Nanobody side chains at the surface of a bacterial DUF3037 protein

An arginine projecting from a helix rich in glycine and alanine marked the binding site on the target, a bacterial DUF3037 domain-containing protein. All structures and changes in binding described here were computed, and none was checked by experiment.

Target sequence: MTGLSPFSYALVRVVPRIERGECVNVGVLLFCKSRDFLALGVRIDDARLAAFSPGLDLGAVRAALAGWAGTCAGDGPAEGKSLGERFGWLTAPRSTIVQPGPTHLGLTGDPEAELARLVELLVG

Starting nanobody (VHH) sequence: DVQLVESGGGLVQAGGSLRLSCAASGFTNSDYYMYWGRQAPGKGREWVSDISPDGSSKYYASSVKGRFTISRDNAKNTLYLQMNNLKPEDTALYYCVKEKFTGAISKFVWGQGTQVTVSS

Predicted complex (target, then binder):
């Protein structure tokens, strides 16, 4: 493709206590329909997360993020779903330790490079 | 090249035990979280357990907590899963998985798997 393609993204956040509303960004989920692209980019800093929430189960965080990556790949209940359906599923509101932020829109000529840029800019 | 080779699977009766091993090569295993995942017939992959690089932190899916124990021997570059009180629903192909949760695109390196079949 020679032009810019629209994409959607959401921050991926660790929320140790849903009732407190406090969160830390750990990744970006990016969807670009026209380029058949759905991927999760993450940066996990155990020391930062432990400092943010000393009782946080870091293994549970990793298991949850692995589940998100599996959904992007079409594992489990996501089997047979389109990439857009998987994105919509992951970005739906939920009360879990790993949650999506609001969905944002943009334009890109290269969604893989854009994902890398957003992770560097917005995570950590 | 990163290589992950699982072993220790087999046929076992419900209530029995198995110990899975994963021989890893091509990376310094003490730098990474390691995982056990599984895939039952006709279903997607499920994360079972994970363990921190130094072995000090362990996580278990609710379906296996109290029955399965993950461990690692970093000197041997080997990951283990002790499975006790096995149930027919534990029947699956079990995979050893190396973490890569850094950078723009998350990737996991999966082994070939070892079959565990639990008969009633």
């Amino acid at each position: 493709m020679t032009g810019l393609s629209p994409f959607s993204y959401a921050l991926v956040r660790v929320v140790p206590r849903i009732e407190r509303g406090e969160c830390v960004n750990v990744g970006v989920l990016l969807f670009c329909k026209s380029r058949d692209f759905l991927a999760l980019g993450v940066r996990i800093d155990d020391a930062r997360l432990a400092a943010f929430s000393p009782g946080l189960d870091l293994g549970a965080v990793r298991a949850a993020l692995a589940g998100w990556a599996g959904t992007c790949a079409g594992d489990g209940p996501a089997e047979g779903k389109s990439l857009g359906e998987r994105f919509g599923w992951l970005t739906a509101p939920r009360s879990t330790i790993v949650q999506p932020g609001p969905t944002h829109l943009g334009l890109t000529g290269d969604p893989e490079a854009e994902l890398a840029r957003l992770v560097e800019l917005l995570v950590g | 090249d990163v290589q992950l080779v699982e072993s220790g699977g087999g046929l076992v009766q419900a209530g029995g035990s198995l110990r899975l091993s994963c021989a890893a090569s091509g990376f310094t295993n003490s730098d990474y979280y390691m995982y056990w995942g599984r895939q039952a017939p006709g279903k997607g992959r499920e994360w079972v357990s994970d363990i921190s690089p130094d072995g000090s932190s362990k996580y278990y899916a609710s379906s296996v907590k109290g029955r399965f124990t993950i461990s690692r021997d970093n000197a041997k570059n080997t990951l283990y899963l002790q499975m006790n009180n096995l149930k027919p629903e534990d029947t699956a192909l079990y995979y050893c998985v190396k973490e890569k949760f850094t950078g723009a695109i998350s990737k996991f390196v999966w082994g070939q798997g070892t079959q565990v079949t639990v008969s009633s």

Numbering runs sequentially along each chain and follows no antibody scheme. In the starting design, which served as the first lead, that arginine, target Arg62, was contacted by binder Tyr33, Tyr35, Glu99 and Phe101. All mutations were in the binder.

1. The first variant paired Tyr59Leu in CDR2 with Thr102Leu in CDR3. Tyr59 had rested on target Gly59, Ala60 and Ala63, while Thr102 had only grazed target Val42. Predicted affinity was much lower, and no reliable pose emerged. Leucine may have covered the helix less well than a ring, but the two mutations were not separated.

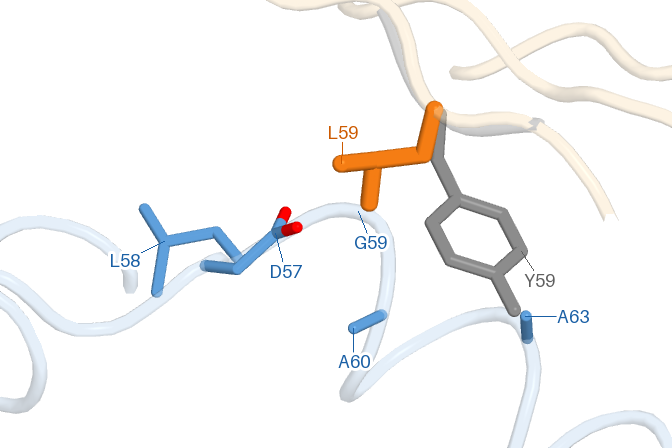
Tyr59Leu laid onto the earlier pose near target Gly59, Ala60 and Ala63, with the old side chain gray, the new one orange and target residues blue. Dashes in these pictures mark polar contacts in a single prediction; the text goes by what most predictions agree on, which may be fewer bonds.

2. Tyr33Glu, Asp50Asn and Glu99Asp altered all three CDRs. Tyr33 had leaned on target Arg62, Glu99 had formed a salt bridge with it, and Asp50 had touched target Gly59. The variant ranked far worse and could not be placed with confidence. Disturbed contacts around the arginine were one plausible cause.

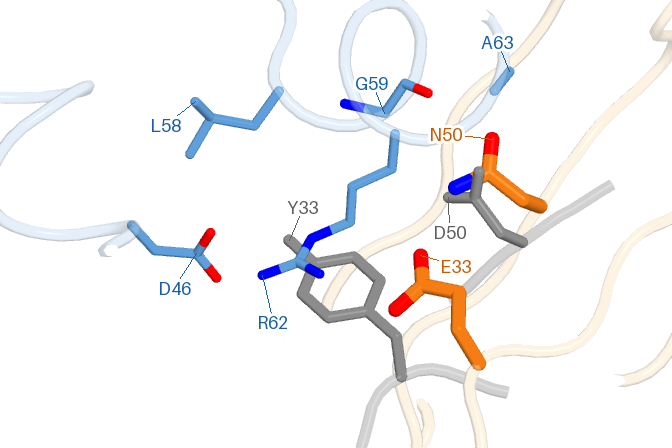
Tyr33Glu and Asp50Asn near target Asp46, Gly59, Arg62 and Ala63.

3. Phe101Tyr added a hydroxyl to a CDR3 ring that sat among target Val42, Ile44, Arg62, Leu65 and Ala66. Predicted binding was reduced. The pose was uncertain, but a polar group may have been awkward in these largely nonpolar surroundings, at least with the starting loop.

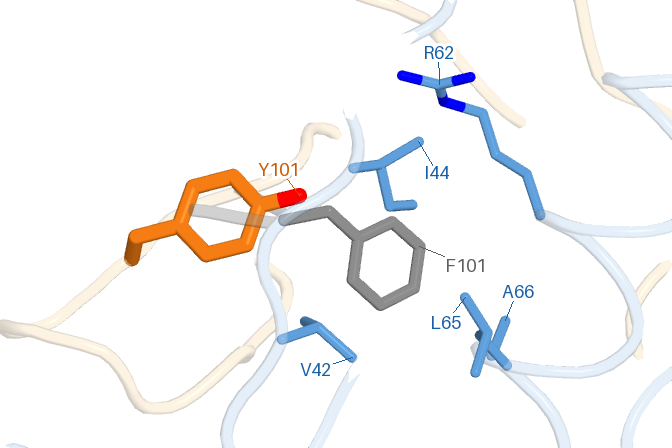
Phe101Tyr laid onto the earlier pose among target Val42, Ile44, Arg62, Leu65 and Ala66.

4. Tyr33Asp, Ala104Pro and Ile105Leu replaced residues that had contacted target Arg62, Ala116 and Glu112, respectively. This combination ranked far below the current lead. No dependable pose was available to show whether the missing ring, the rigid proline or the differently branched leucine mattered.

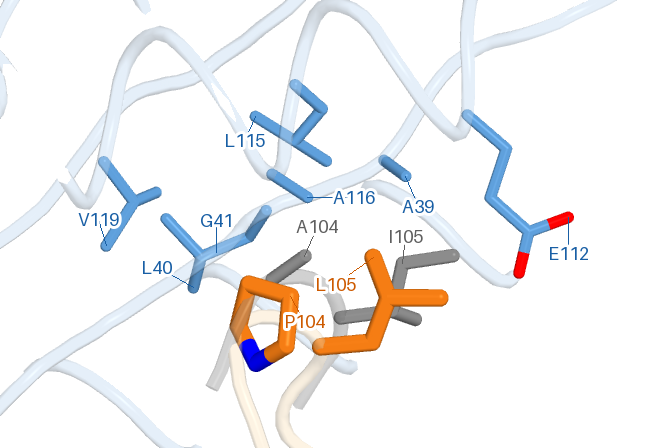
Ile105Leu and Ala104Pro near target Leu40, Glu112, Leu115 and Ala116.

5. Glu99Gln, Phe101Arg and Phe108Tyr all fell in CDR3. Glu99 had paired with target Arg62, Phe101 had occupied the patch beside it, and Phe108 had covered target Ala66 and Ala69. Predicted affinity was lower, with the pose unresolved. Removing a negative charge and adding a positive one near an arginine may have been unfavorable.

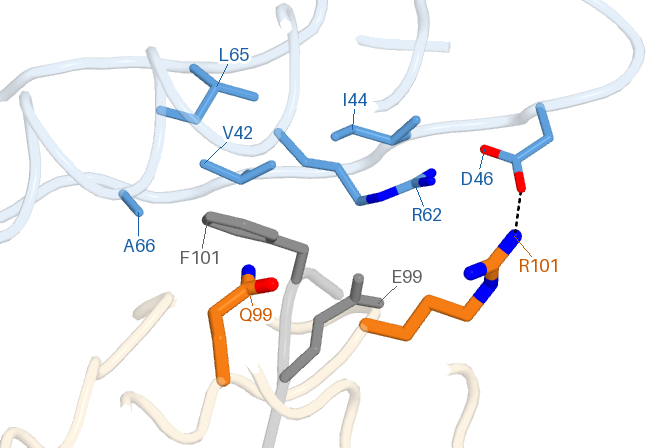
Phe101Arg and Glu99Gln near target Val42, Asp46, Arg62 and Leu65.

6. Tyr59Trp enlarged the ring lying over target Gly59, Ala60 and Ala63. The variant ranked worse. Its contacts could not be established, so the result suggested only that tryptophan was a poor replacement for tyrosine in this background.

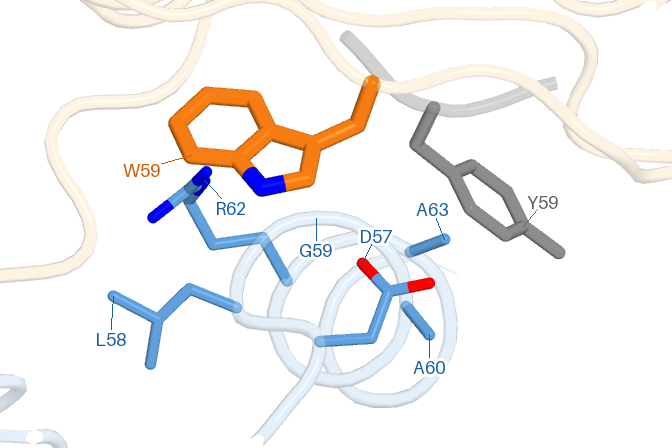
Tyr59Trp beside target Gly59, Ala60, Arg62 and Ala63.

7. Phe101Tyr and Ala104Pro were next combined. Phe101 had reached from target Val42 and Ile44 to the Arg62 helix, and Ala104 had met target Ala116. Predicted binding was reduced, and no trustworthy pose was found. The result resembled that of Phe101Tyr alone, leaving the role of proline unclear.

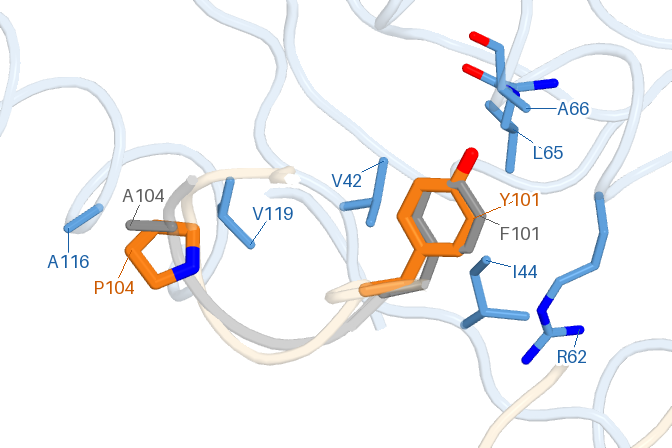
Phe101Tyr and Ala104Pro with target Val42, Arg62, Ala116 and Val119.

8. Tyr35Trp and Ala104Val enlarged residues that had touched target Arg62 and Ala116, respectively. Predicted binding was essentially unchanged, so the starting design remained the current lead. The pose shifted: Trp35 lay on target Ala66, and Val104 brushed target Ala39, Leu40, Gly41 and Leu115. Binder Phe101 and Ile105 gained backbone hydrogen bonds to target Ile44 and Leu40, while CDR2 lost several helix contacts. Gains and losses may have cancelled.

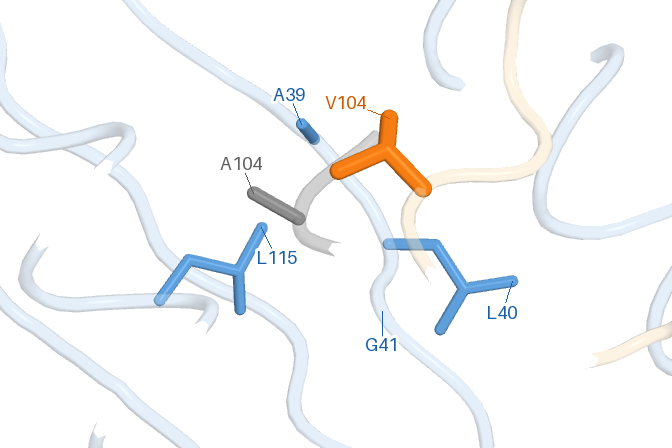
Ala104Val near target Ala39, Leu40, Gly41 and Leu115, with the old binder laid onto the new pose.

9. Tyr59Phe, Phe101Tyr and Ser106Thr came together. Tyr59 had covered target Gly59, Ala60 and Ala63, Phe101 had filled the patch around target Val42 and Leu65, and Ser106 had hydrogen-bonded to the backbone of target Leu40. Predicted affinity was higher, and all three mutations were carried forward. Phe59 kept the helix contacts, whereas Tyr101 only skimmed target Val42. Thr106 retained the main-chain bond to target Leu40 and both touched Val42 and bonded to its backbone. Since Phe101Tyr alone had ranked worse, a better fit at the strand may have compensated, although no mutation could be credited individually.

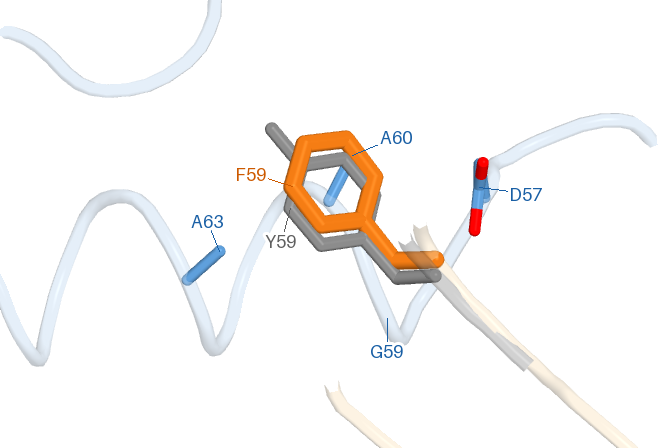
Tyr59Phe beside target Asp57, Gly59, Ala60 and Ala63.

10. Tyr33Gln and Tyr35Glu exchanged two CDR1 rings for flexible polar chains. Tyr33 had pressed against target Arg62, while Tyr35 had made only light contact with target Arg62 and Ala66. Predicted binding was greatly reduced, and the placement was unreliable. Loss of aromatic cover for the arginine was a possible explanation.

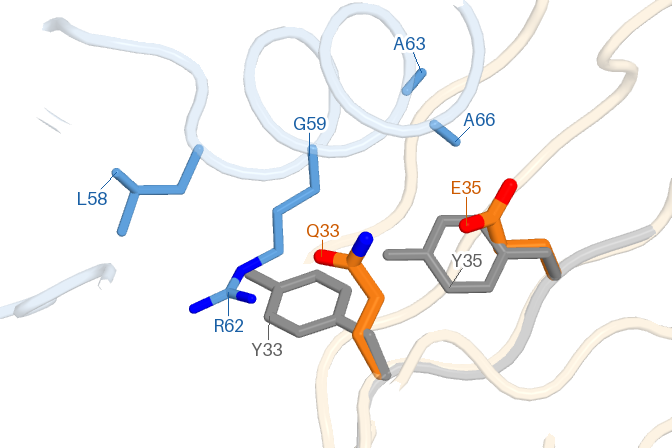
Tyr33Gln and Tyr35Glu laid onto the earlier pose near target Gly59, Arg62 and Ala66.

11. Thr106Leu replaced the residue that had bonded to the backbones of target Leu40 and Val42 and rested against the latter. The variant ranked far better and became the current lead. Leu106 kept the main-chain bond to target Leu40 and nestled among Val42, Leu65 and Ala69. Filling this hydrophobic space between strand and helix probably outweighed the lost hydroxyl bond. Elsewhere, binder Tyr33, Ser57 and Tyr101 gained contacts with target Asp46, Gly59 and Val42, respectively, while binder Ala104 lost target Leu115 and Ala116.

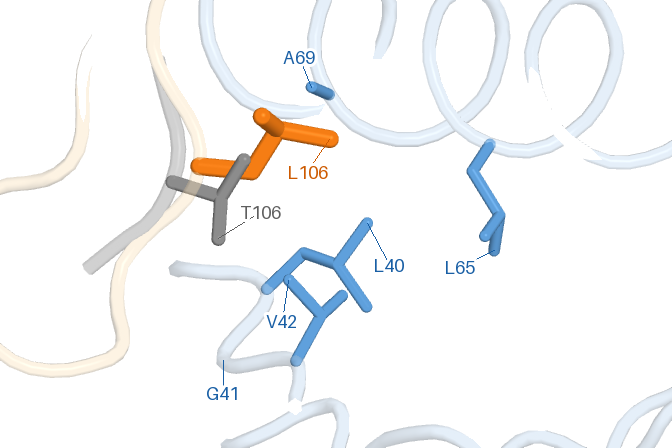
Thr106Leu among target Leu40, Val42, Leu65 and Ala69.

12. Phe59Trp and Ala104Val added bulk at two separate sites. Phe59 had lain over target Gly59, Ala60 and Ala63, while Ala104 had touched target Val119 and shared a backbone hydrogen bond with Val42. Predicted binding improved, and both mutations were kept. Those contacts persisted, and Val104 added target Gly41, Leu115 and Ala116. This extra packing may have explained the gain, but valine was not tested alone. Neither mutation had brought an improvement in variant 6 or 8, which suggested that context mattered.

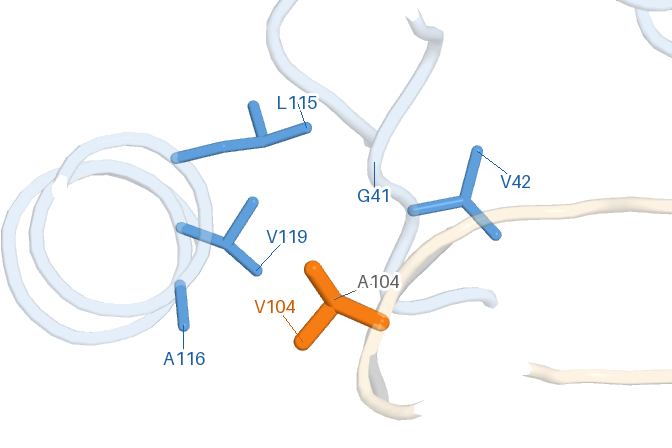
Ala104Val among target Gly41, Val42, Leu115, Ala116 and Val119.

13. Tyr101Asp put a short acid in place of the ring resting on target Val42. Predicted affinity fell below that of the current lead. Asp101 found no lasting partner, even with target Arg62 nearby, and binder Val104 lost its contact with target Leu115. Aspartate was probably too short and polar to replace the ring's packing.

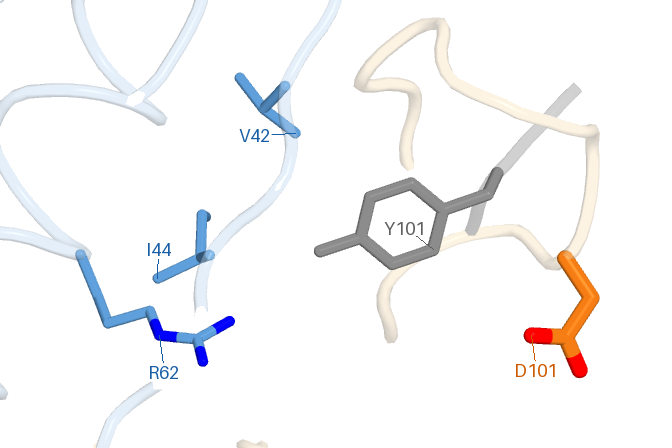
Tyr101Asp near target Val42, Ile44 and Arg62.

14. Tyr33Asn, Tyr101Asn and Leu106Asn introduced three small amides. Tyr33 had hydrogen-bonded to target Asp46 and leaned on Arg62, Tyr101 had touched target Val42, and Leu106 had sat among target Val42, Leu65 and Ala69. The variant ranked far worse and gave no convincing pose. It had probably surrendered too much nonpolar contact at once.

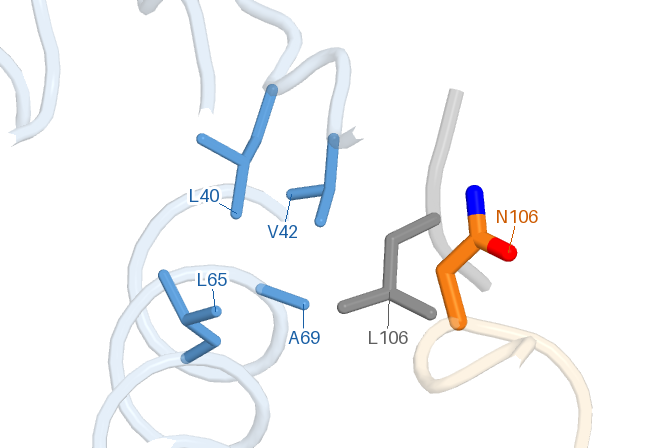
Leu106Asn near target Leu40, Val42, Leu65 and Ala69.

15. Asp50Glu lengthened a CDR2 acid that had touched target Gly59 and hydrogen-bonded to the backbone of Ala63. Predicted affinity was much lower. Glu50 lay against target Arg62, to which binder Tyr33 gained a hydrogen bond, but binder Trp47 and Ser57 lost their bonds to the helix backbone. One extra methylene apparently upset a closely fitted polar network.

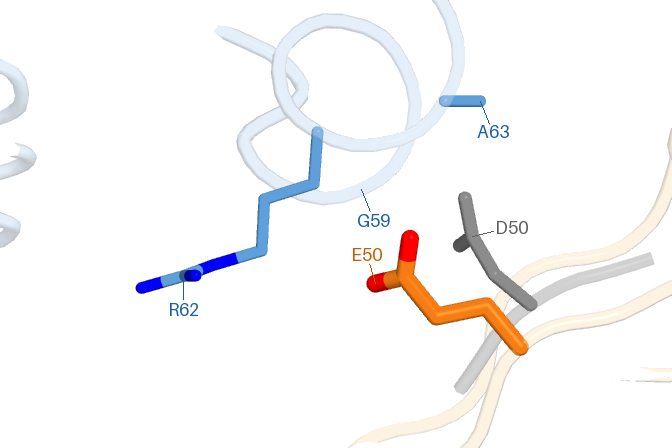
Asp50Glu beside target Gly59, Arg62 and Ala63.

16. Tyr33Asp, Tyr35Trp and Ser57Thr changed CDR1 and CDR2. Tyr33 had engaged target Asp46 and Arg62, Tyr35 had grazed target Arg62 and Ala66, and Ser57 had bonded to the backbone of target Gly59. Predicted binding was sharply reduced. Asp33 formed a salt bridge with target Arg62, and Trp35 spread over target Arg62, Ala63 and Ala66. However, binder positions 47, 50 and 57 all lost their hydrogen bonds to the helix backbone, which probably cost more than the new contacts supplied.

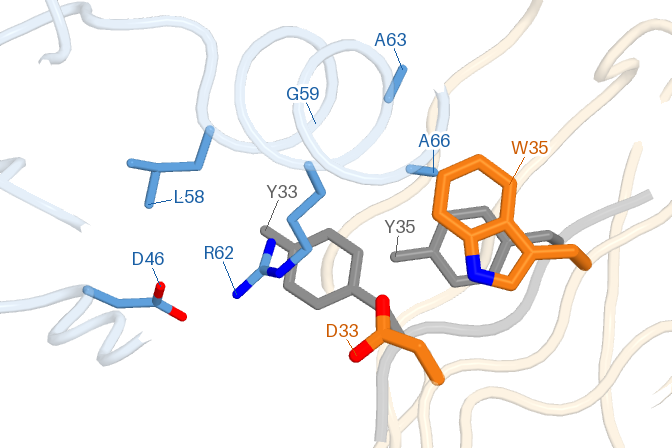
Tyr33Asp and Tyr35Trp near target Asp46, Arg62, Ala63 and Ala66.

The best design overall was variant 12, which ranked far better than the start and had a confidently predicted interface. It differed from the starting sequence by Tyr59Trp, Phe101Tyr, Ala104Val and Ser106Leu.

Final sequence: DVQLVESGGGLVQAGGSLRLSCAASGFTNSDYYMYWGRQAPGKGREWVSDISPDGSSKWYASSVKGRFTISRDNAKNTLYLQMNNLKPEDTALYYCVKEKYTGVILKFVWGQGTQVTVSS

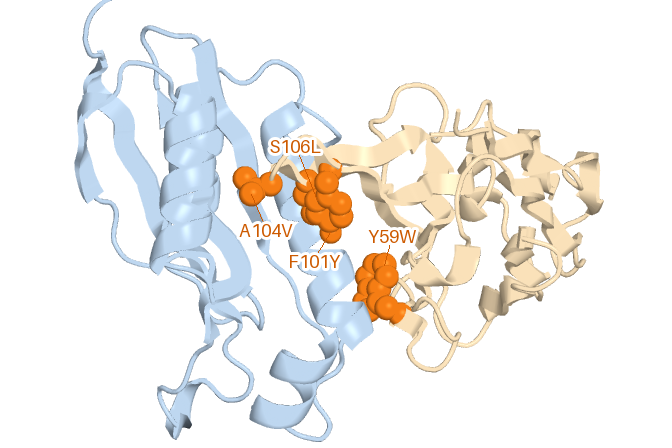
The final complex, with the target pale blue, the binder pale orange and side chains that differ from the start as orange spheres.

The predictions favored a CDR3 that paired its backbone with target Leu40 and Val42 and filled the adjoining spaces with nonpolar side chains. Leucine at binder position 106 had the clearest individual support. Binder Val104 and Ile105 covered the helix bearing target Leu115, while aromatic rings at binder positions 59 and 108 lay over small residues of the Arg62 helix. Position 101 did better with a ring than with a short acid, and the preferred ring at 59 and 101 appeared to depend on the rest of the binder.

Around target Arg62, the predictions favored keeping binder Tyr33, the Glu99 salt bridge, and the hydrogen bonds from Trp47, Asp50 and Ser57 to the helix backbone. They disfavored lengthening Asp50 and every combination that replaced Tyr33 with a smaller polar residue. New contacts with the arginine did not improve predicted binding when the bonds to the helix backbone were lost in exchange.